The target is a DUF4326 domain-containing protein from a Caulobacteraceae bacterium, or possibly one domain of it: MHDKTTVVHNKKTPYEIYIGRPSKWGNPFKVGIHGKRGECIELYRDWIHQPKQKELFDAAQKELKGKVLGCWCSPNPCHGDVLKEIVDSL

The starting binder is a nanobody: QVQLVESGGGSVQPGGSLRLSCVVSGYISDIIEVGWFRQVPGKGLEWVSGILWFNRRTYYADSVKGRFTISQDNAKNTVYLQMNSLKPEDTAMYYCAADSHEELGEDGYYYWGKGTQVTVSS

Backbone model:
């Protein structure tokens, strides 16, 4: 078992990498404009898997593997779950 | 960076139609969304419509659904707003705006055009 990538609430748990806005990891899709939370997460998933986002996708696998990721959303579903999937897809 | 140039504004009678254009140039690969906003004198800025660059998915404010259609022509890097069944309350300065991945601020709309006037009156 290798080190597990996890998502925590940035105000409740120490973290190593902040993944919210305005960092490069932030979800550009907005609840209320582009849909509900689940829809915005799916937009993020579709977007980051586009060929044009290959550099960001590769960076996630390189920089986030085994890290504790901080965001505002945990334990609610969020784009951090997508980032974990990208890391785990190796 | 990104530049946005609007055109197509003008005067029209109620029930008429206009098509606005927004030509997008610069670093367009970073664009997340191109959208339209409008401002009526004495009111704040109102979001009207947006189109996502990567998948062309479209979104509309309730006040314009069924009357306005946003679209994108990839070959011309141009976003259109077809405005049908225009009403006097649609009179406003219309602005094209863009949100990019490089600027993920709280509002997300970093780039703005100069605006084009739409006037709907008898």
């Amino acid at each position: 078992m290798h080190d597990k990538t996890t998502v925590v609430h940035n105000k409740k748990t120490p973290y190593e990498i902040y993944i919210g806005r305005p960092s490069k990891w932030g979800n550009p899709f907005k609840v209320g404009i582009h849909g509900k939370r689940g829809e915005c997460i799916e937009l993020y998933r579709d977007w980051i898997h586009q060929p044009k986002q290959k550099e960001l996708f590769d960076a996630a696998q390189k920089e986030l593997k085994g890290k504790v990721l901080g965001c505002w959303c945990s334990p609610n579903p969020c784009h951090g779950d997508v980032l974990k999937e990208i890391v785990d897809s190796l | 960076q990104v530049q946005l140039v609007e055109s197509g504004g003008g005067s029209v009678q109620p029930g008429g139609s206009l098509r606005l254009s927004c030509v997008v140039s610069g670093y367009i690969s970073d664009i997340i969304e191109v959208g339209w906003f409008r401002q009526v004198p004495g009111k704040g800025l109102e979001w009207v419509s947006g189109i996502l660059w990567f998948n062309r998915r479209t979104y509309y404010a309730d006040s314009v659904k069924g009357r306005f259609t946003i679209s994108q022509d990839n070959a011309k890097n141009t976003v259109y707003l077809q405005m049908n069944s225009l009403k006097p309350e649609d009179t406003a300065m219309y602005y094209c705006a863009a949100d990019s991945h490089e600027e993920l601020g709280e509002d997300g709309y970093y780039y703005w055009g100069k605006g084009t006037q739409v006037t709907v009156s008898s």

Residues are numbered sequentially along each chain, without an antibody numbering scheme. Every structure and effect described here comes from computation, and none has been measured.

The site combines the target's loop residues from R21 to H34 with helical residues such as L43, D46 and W47. The binder's I32 rests against target P28, F29 and W47, while its L52 and F54 also gather around F29. Binder E33 hydrogen-bonds to target H34, and the binder's framework W47 lies against target I33. In CDR3, binder D99 forms a salt bridge with target K30, and H101, L104 and G105 reach the target's R21 to P28 stretch.

Each variant is built on the baseline, the best design so far, and compared with it. Edits always name binder residues.

## Positions 106 and 107

Before E106→P and D107→W go on the order sheet, do they hurt binding? No, they are predicted to help.

In CDR3, E106 only grazes target R21, and proline makes no lasting contact. Position 107 brushes target K30 before and after. The larger changes are nearby: binder H101 gains contact with target K24 and P28 and a hydrogen bond to the G26 backbone. Meanwhile, binder L104 leaves target G26 and P28, and binder G105 loses its backbone hydrogen bond to R21. Proline restricts backbone motion, so a reshaped loop may explain the gain, though neither edit can be credited alone. Both enter the baseline.

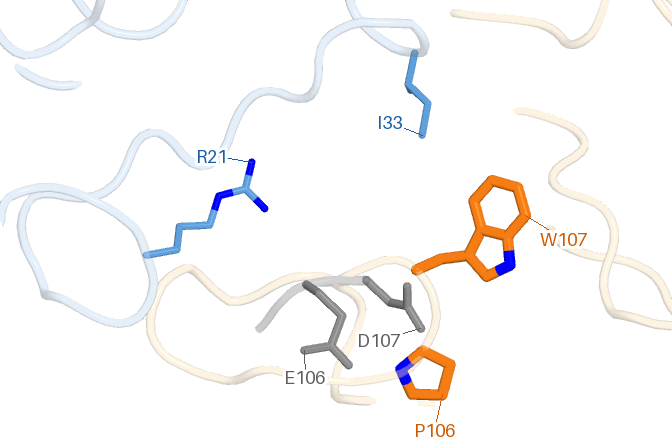
E106→P and D107→W near target R21 and I33, with old side chains in gray, new ones in orange and target residues in blue. Throughout, dashed lines are the polar contacts of just the one model drawn; the discussion ignores those that don't recur across predictions.

## Position 102

Is binding preserved in the E102→T variant? In the prediction, it is preserved and improved.

This CDR3 glutamate just reaches target K24, whereas threonine has no consistent partner. The contacts do not explain the gain, although a shorter, branched side chain might suit the loop's shape. T102 is carried forward.

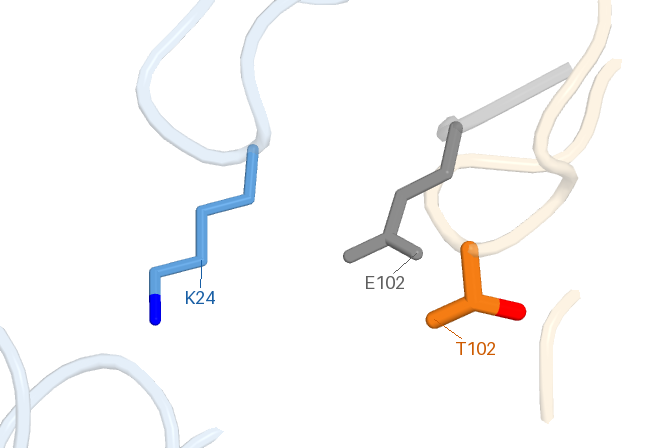
E102→T beside target K24.

## Positions 54 and 59

Is the nanobody a worse binder than the baseline after F54→K and Y59→L? Yes, its predicted binding is far worse.

In CDR2, F54 nestles among target F29, D46, W47 and Q50, and Y59 lies against target H34. The variant cannot be placed reliably on the target. Putting a charged lysine among aromatic rings is a plausible cause, but Y59 loses its ring at the same time. Neither edit is kept.

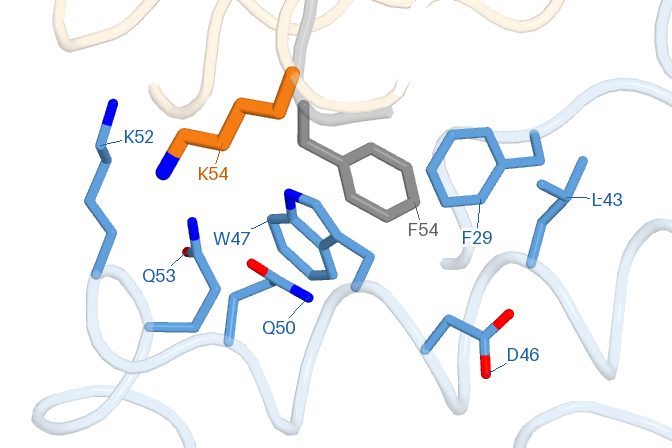
F54→K, laid onto the earlier design's pose, with target F29, L43, D46, W47 and Q50 among the residues drawn.

## Position 103

Would the E103→I variant bind less well than the baseline? No, it is expected to bind about as well.

This CDR3 glutamate has no stable contact, and isoleucine only skims target R21. Trading charge for a nonpolar group seems to matter little so far from the surface. The baseline keeps E103.

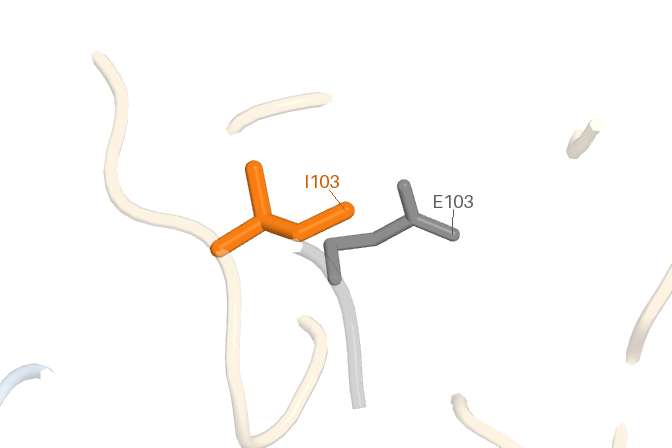
E103→I, with no target residue close enough to be drawn.

## Position 52

Suppose we order L52→Y: does it hurt binding? Yes, predicted binding suffers greatly.

L52 in CDR2 fits between target F29, H34 and L43. With tyrosine, no dependable binding arrangement emerges. Since this is the only edit, the loss belongs to position 52: the space probably suits a compact nonpolar side chain and cannot take a long, rigid ring with a hydroxyl. L52 stays.

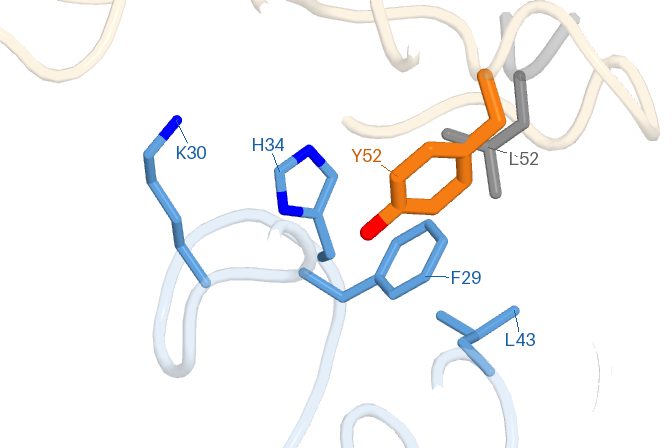
L52→Y among target F29, K30, H34 and L43.

## Positions 32 and 108

Does binding hold up with I32→M and G108→L? No, it is predicted to weaken.

In CDR1, methionine touches the same target residues as isoleucine: P28, F29 and W47. In CDR3, leucine loses glycine's faint contact with target K30, while binder W107 picks up target P28. These contacts leave the decline unexplained. Flexible methionine may fit less snugly, or bulky leucine may disturb CDR3. Both edits are dropped.

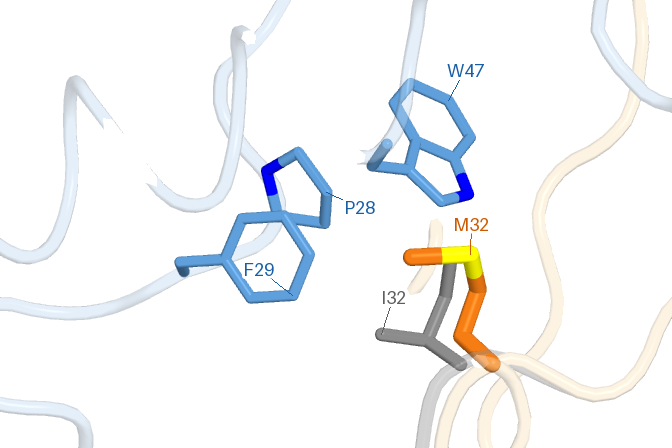
I32→M against target P28, F29 and W47.

## Positions 29 and 54

Do S29→I and F54→L leave a poorer binder than the baseline? Yes, a much poorer one by prediction.

S29 in CDR1 is at the rim, scarcely meeting target K52, while F54 is surrounded by the target's F29 and W47 patch. The variant's position on the target becomes uncertain. Leucine remains nonpolar but lacks phenylalanine's broad, flat face, which makes it the likelier cause, though S29→I may contribute. The baseline is unchanged.

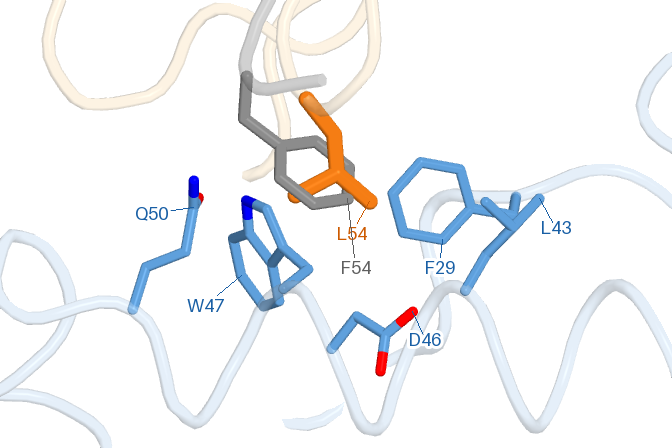
F54→L facing target F29, L43, D46, W47 and Q50.

## Position 29

Would S29→T bind less well than the baseline? No, computed binding is about the same.

Threonine keeps a hydroxyl, adds a methyl group and gives up serine's marginal contact with target K52. That contact appears to contribute little. With nothing gained, S29 remains.

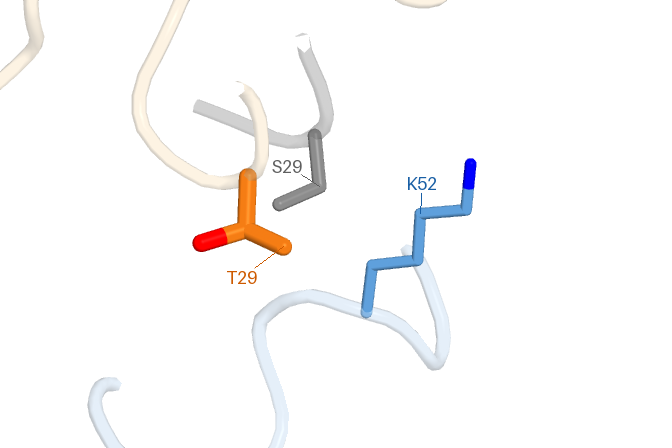
S29→T near target K52.

## Position 57

If R57→N goes on the order sheet, does binding suffer? No, the edit is predicted to be essentially neutral.

Arginine and asparagine at this CDR2 position both just brush target L43. Neither arginine's length nor its charge seems necessary beside that nonpolar residue. The edit is not adopted.

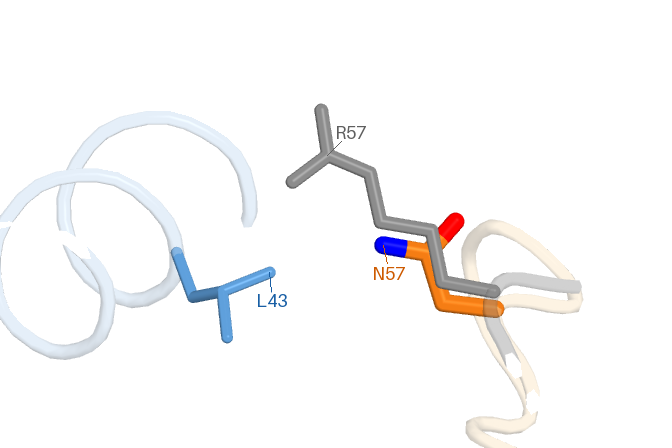
R57→N near target L43.

## Positions 33 and 52

Is binding preserved after E33→W and L52→S? No, it is sharply reduced in the prediction.

E33 in CDR1 both hydrogen-bonds to target H34 and lies against it, while L52 fills the neighboring space by target F29 and L43. The variant has no trustworthy placement. Tryptophan removes the carboxylate and adds bulk, and serine probably leaves a gap, so either could be responsible. Both are discarded.

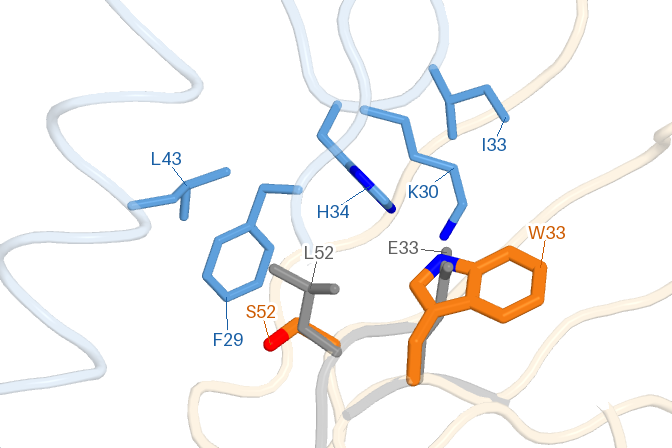
E33→W and L52→S, laid onto the earlier design's pose, with target F29, K30, I33, H34 and L43.

## Positions 59 and 108

Is the nanobody worse than the baseline after Y59→F and G108→A? No, it is modelled to bind about the same.

Phenylalanine keeps the contact with target H34, suggesting that tyrosine's hydroxyl is dispensable. Alanine loses the slight touch on target K30, and binder L52 slips off target H34, with little net effect. The baseline stands.

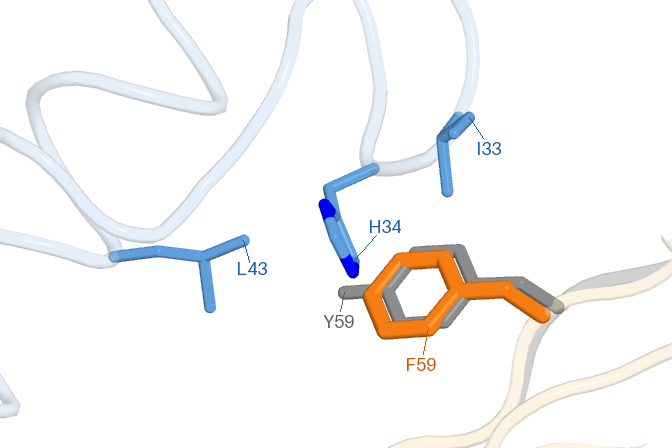
Y59→F beside target I33, H34 and L43.

## Positions 104 and 105

Would a variant with L104→I and G105→T bind less well than the baseline? No, it is predicted to bind far better.

In the baseline, neither CDR3 residue holds a contact. Now I104 settles against target P22 and K24, and T105 lightly meets R21 and P22. Elsewhere, binder D30 gains a hydrogen bond to target Q53, binder F54 reaches target L43, and binder Y109 rests on target K30.

Both new residues branch next to the backbone, which may steady the loop and present isoleucine to the proline ring and lysine's hydrocarbon stem. The credit belongs to the pair, and both join the baseline.

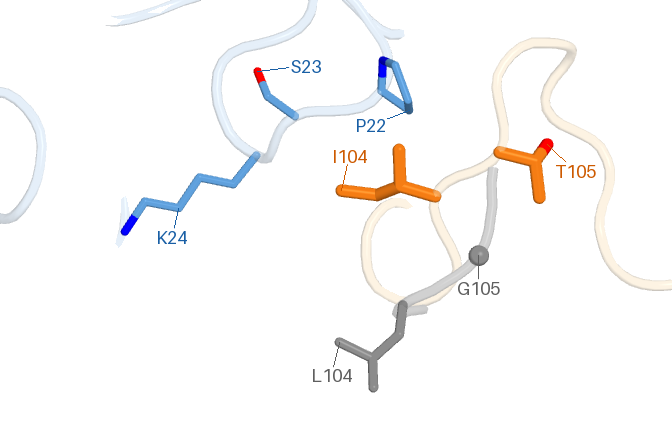
L104→I and G105→T, with the old binder laid onto the new pose, beside target P22, S23 and K24.

## Position 101

Before we order H101→E, does it harm binding? Yes, the predicted harm is large.

H101 in CDR3 hydrogen-bonds to the backbone of target K24 and sits against K24 and W47. Glutamate retains only the W47 contact. Binder D30, L52 and F54 also lose their respective contacts with target Q53, H34 and L43. A nearby lysine might seem to invite an acid, but this spot apparently favors a ring that can both pack and donate a hydrogen bond. H101 is retained.

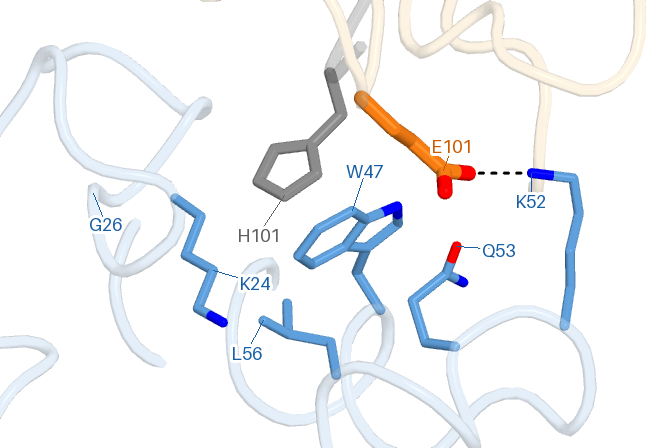
H101→E with target K24, G26, W47 and L56 among the surrounding residues.

## Positions 33 and 54

Does binding survive E33→D and F54→I intact? No, it is expected to fall steeply.

Both edits look conservative, yet the variant finds no convincing way to sit on the target. Aspartate may be too short to reach target H34 as glutamate does, and isoleucine may cover too little of the patch around target F29 and W47. Their effects cannot be separated, and neither is kept.

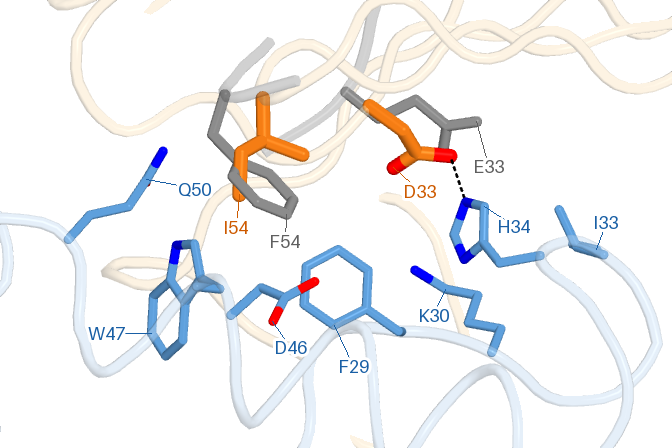
E33→D and F54→I with target F29, H34, D46, W47 and Q50 among the residues shown.

## Position 99

Does D99→N make a worse binder than the baseline? Yes, far worse in the prediction.

The salt bridge from this CDR3 aspartate to target K30 disappears, and asparagine merely grazes target P28. Binder D30, L52 and F54 again let go of target Q53, H34 and L43. Because asparagine is nearly the same size as aspartate, the negative charge is probably what matters. D99 stays.

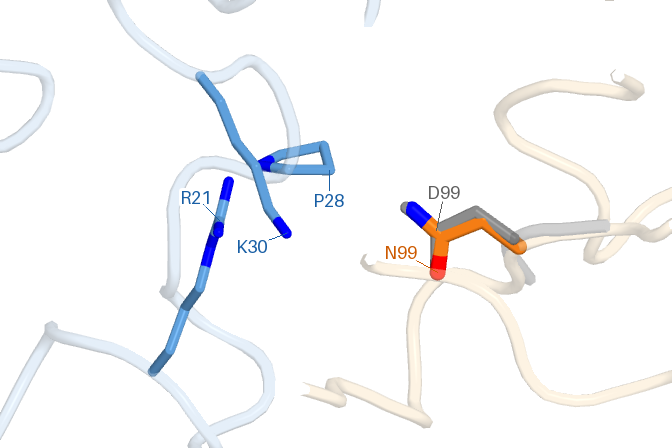
D99→N near target R21, P28 and K30.

## Positions 30 and 99

Would the D30→L and D99→S variant bind less well than the baseline? Yes, its computed binding is much weaker.

Leucine in CDR1 loses the hydrogen bond to target Q53, serine loses the salt bridge to target K30, and neither finds a lasting partner. The binder shifts: its H101 gains target P28, but its W47 leaves target I33 and its Y109 leaves target K30. Removing the charge at 99 is already costly alone, so the share due to D30→L is unclear. Both edits are set aside.

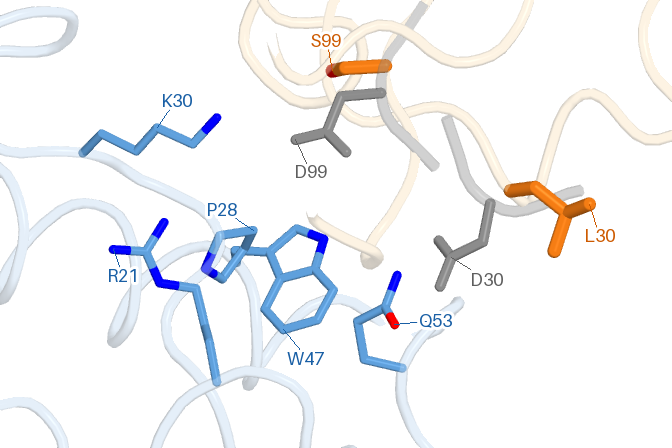
D30→L and D99→S with target R21, P28, K30, W47 and Q53.

## The resulting design

The best design carries E102→T, L104→I, G105→T, E106→P and D107→W, all in CDR3. It is predicted to bind far better than the start, with moderate confidence in the modelled interface.

Its sequence is: QVQLVESGGGSVQPGGSLRLSCVVSGYISDIIEVGWFRQVPGKGLEWVSGILWFNRRTYYADSVKGRFTISQDNAKNTVYLQMNSLKPEDTAMYYCAADSHTEITPWGYYYWGKGTQVTVSS

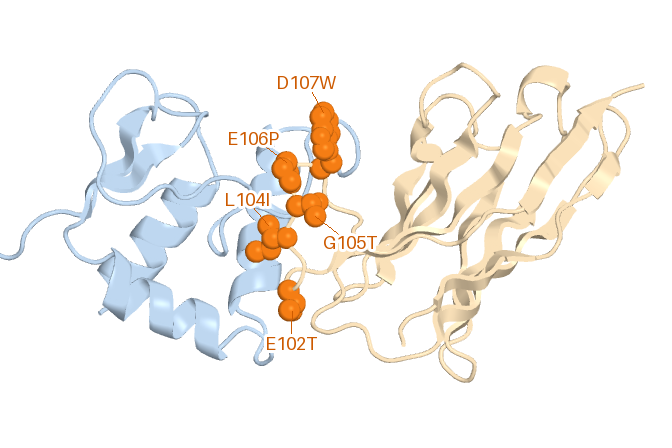
The whole final complex, with the target in pale blue, the binder in pale orange and side chains that differ from the start as orange spheres.

## What this target wants

The predictions favor a close-fitting nonpolar center around target F29 and W47, supplied by binder I32, L52 and F54. Leucine at 52 is clearly preferred to tyrosine. Every variant lacking the ring at 54 fares far worse, although each also carries another edit.

Around that center, they favor an acid at binder 99 for target K30 and histidine at 101 for the target's K24 backbone and W47. Glutamate at 33 and an aromatic ring at 59 meet target H34, and aspartate at 30 meets target Q53, though none of these is tested alone.

The predicted gains come from CDR3: threonine at 102, proline with tryptophan at 106 and 107, and above all isoleucine with threonine at 104 and 105, beside target P22 and K24. Binder positions 29, 57 and 103 tolerate the single edits tried, without benefit. The changes to avoid are neutralizing 99, putting an acid at 101, crowding 52 and, most likely, giving up the aromatic ring at 54.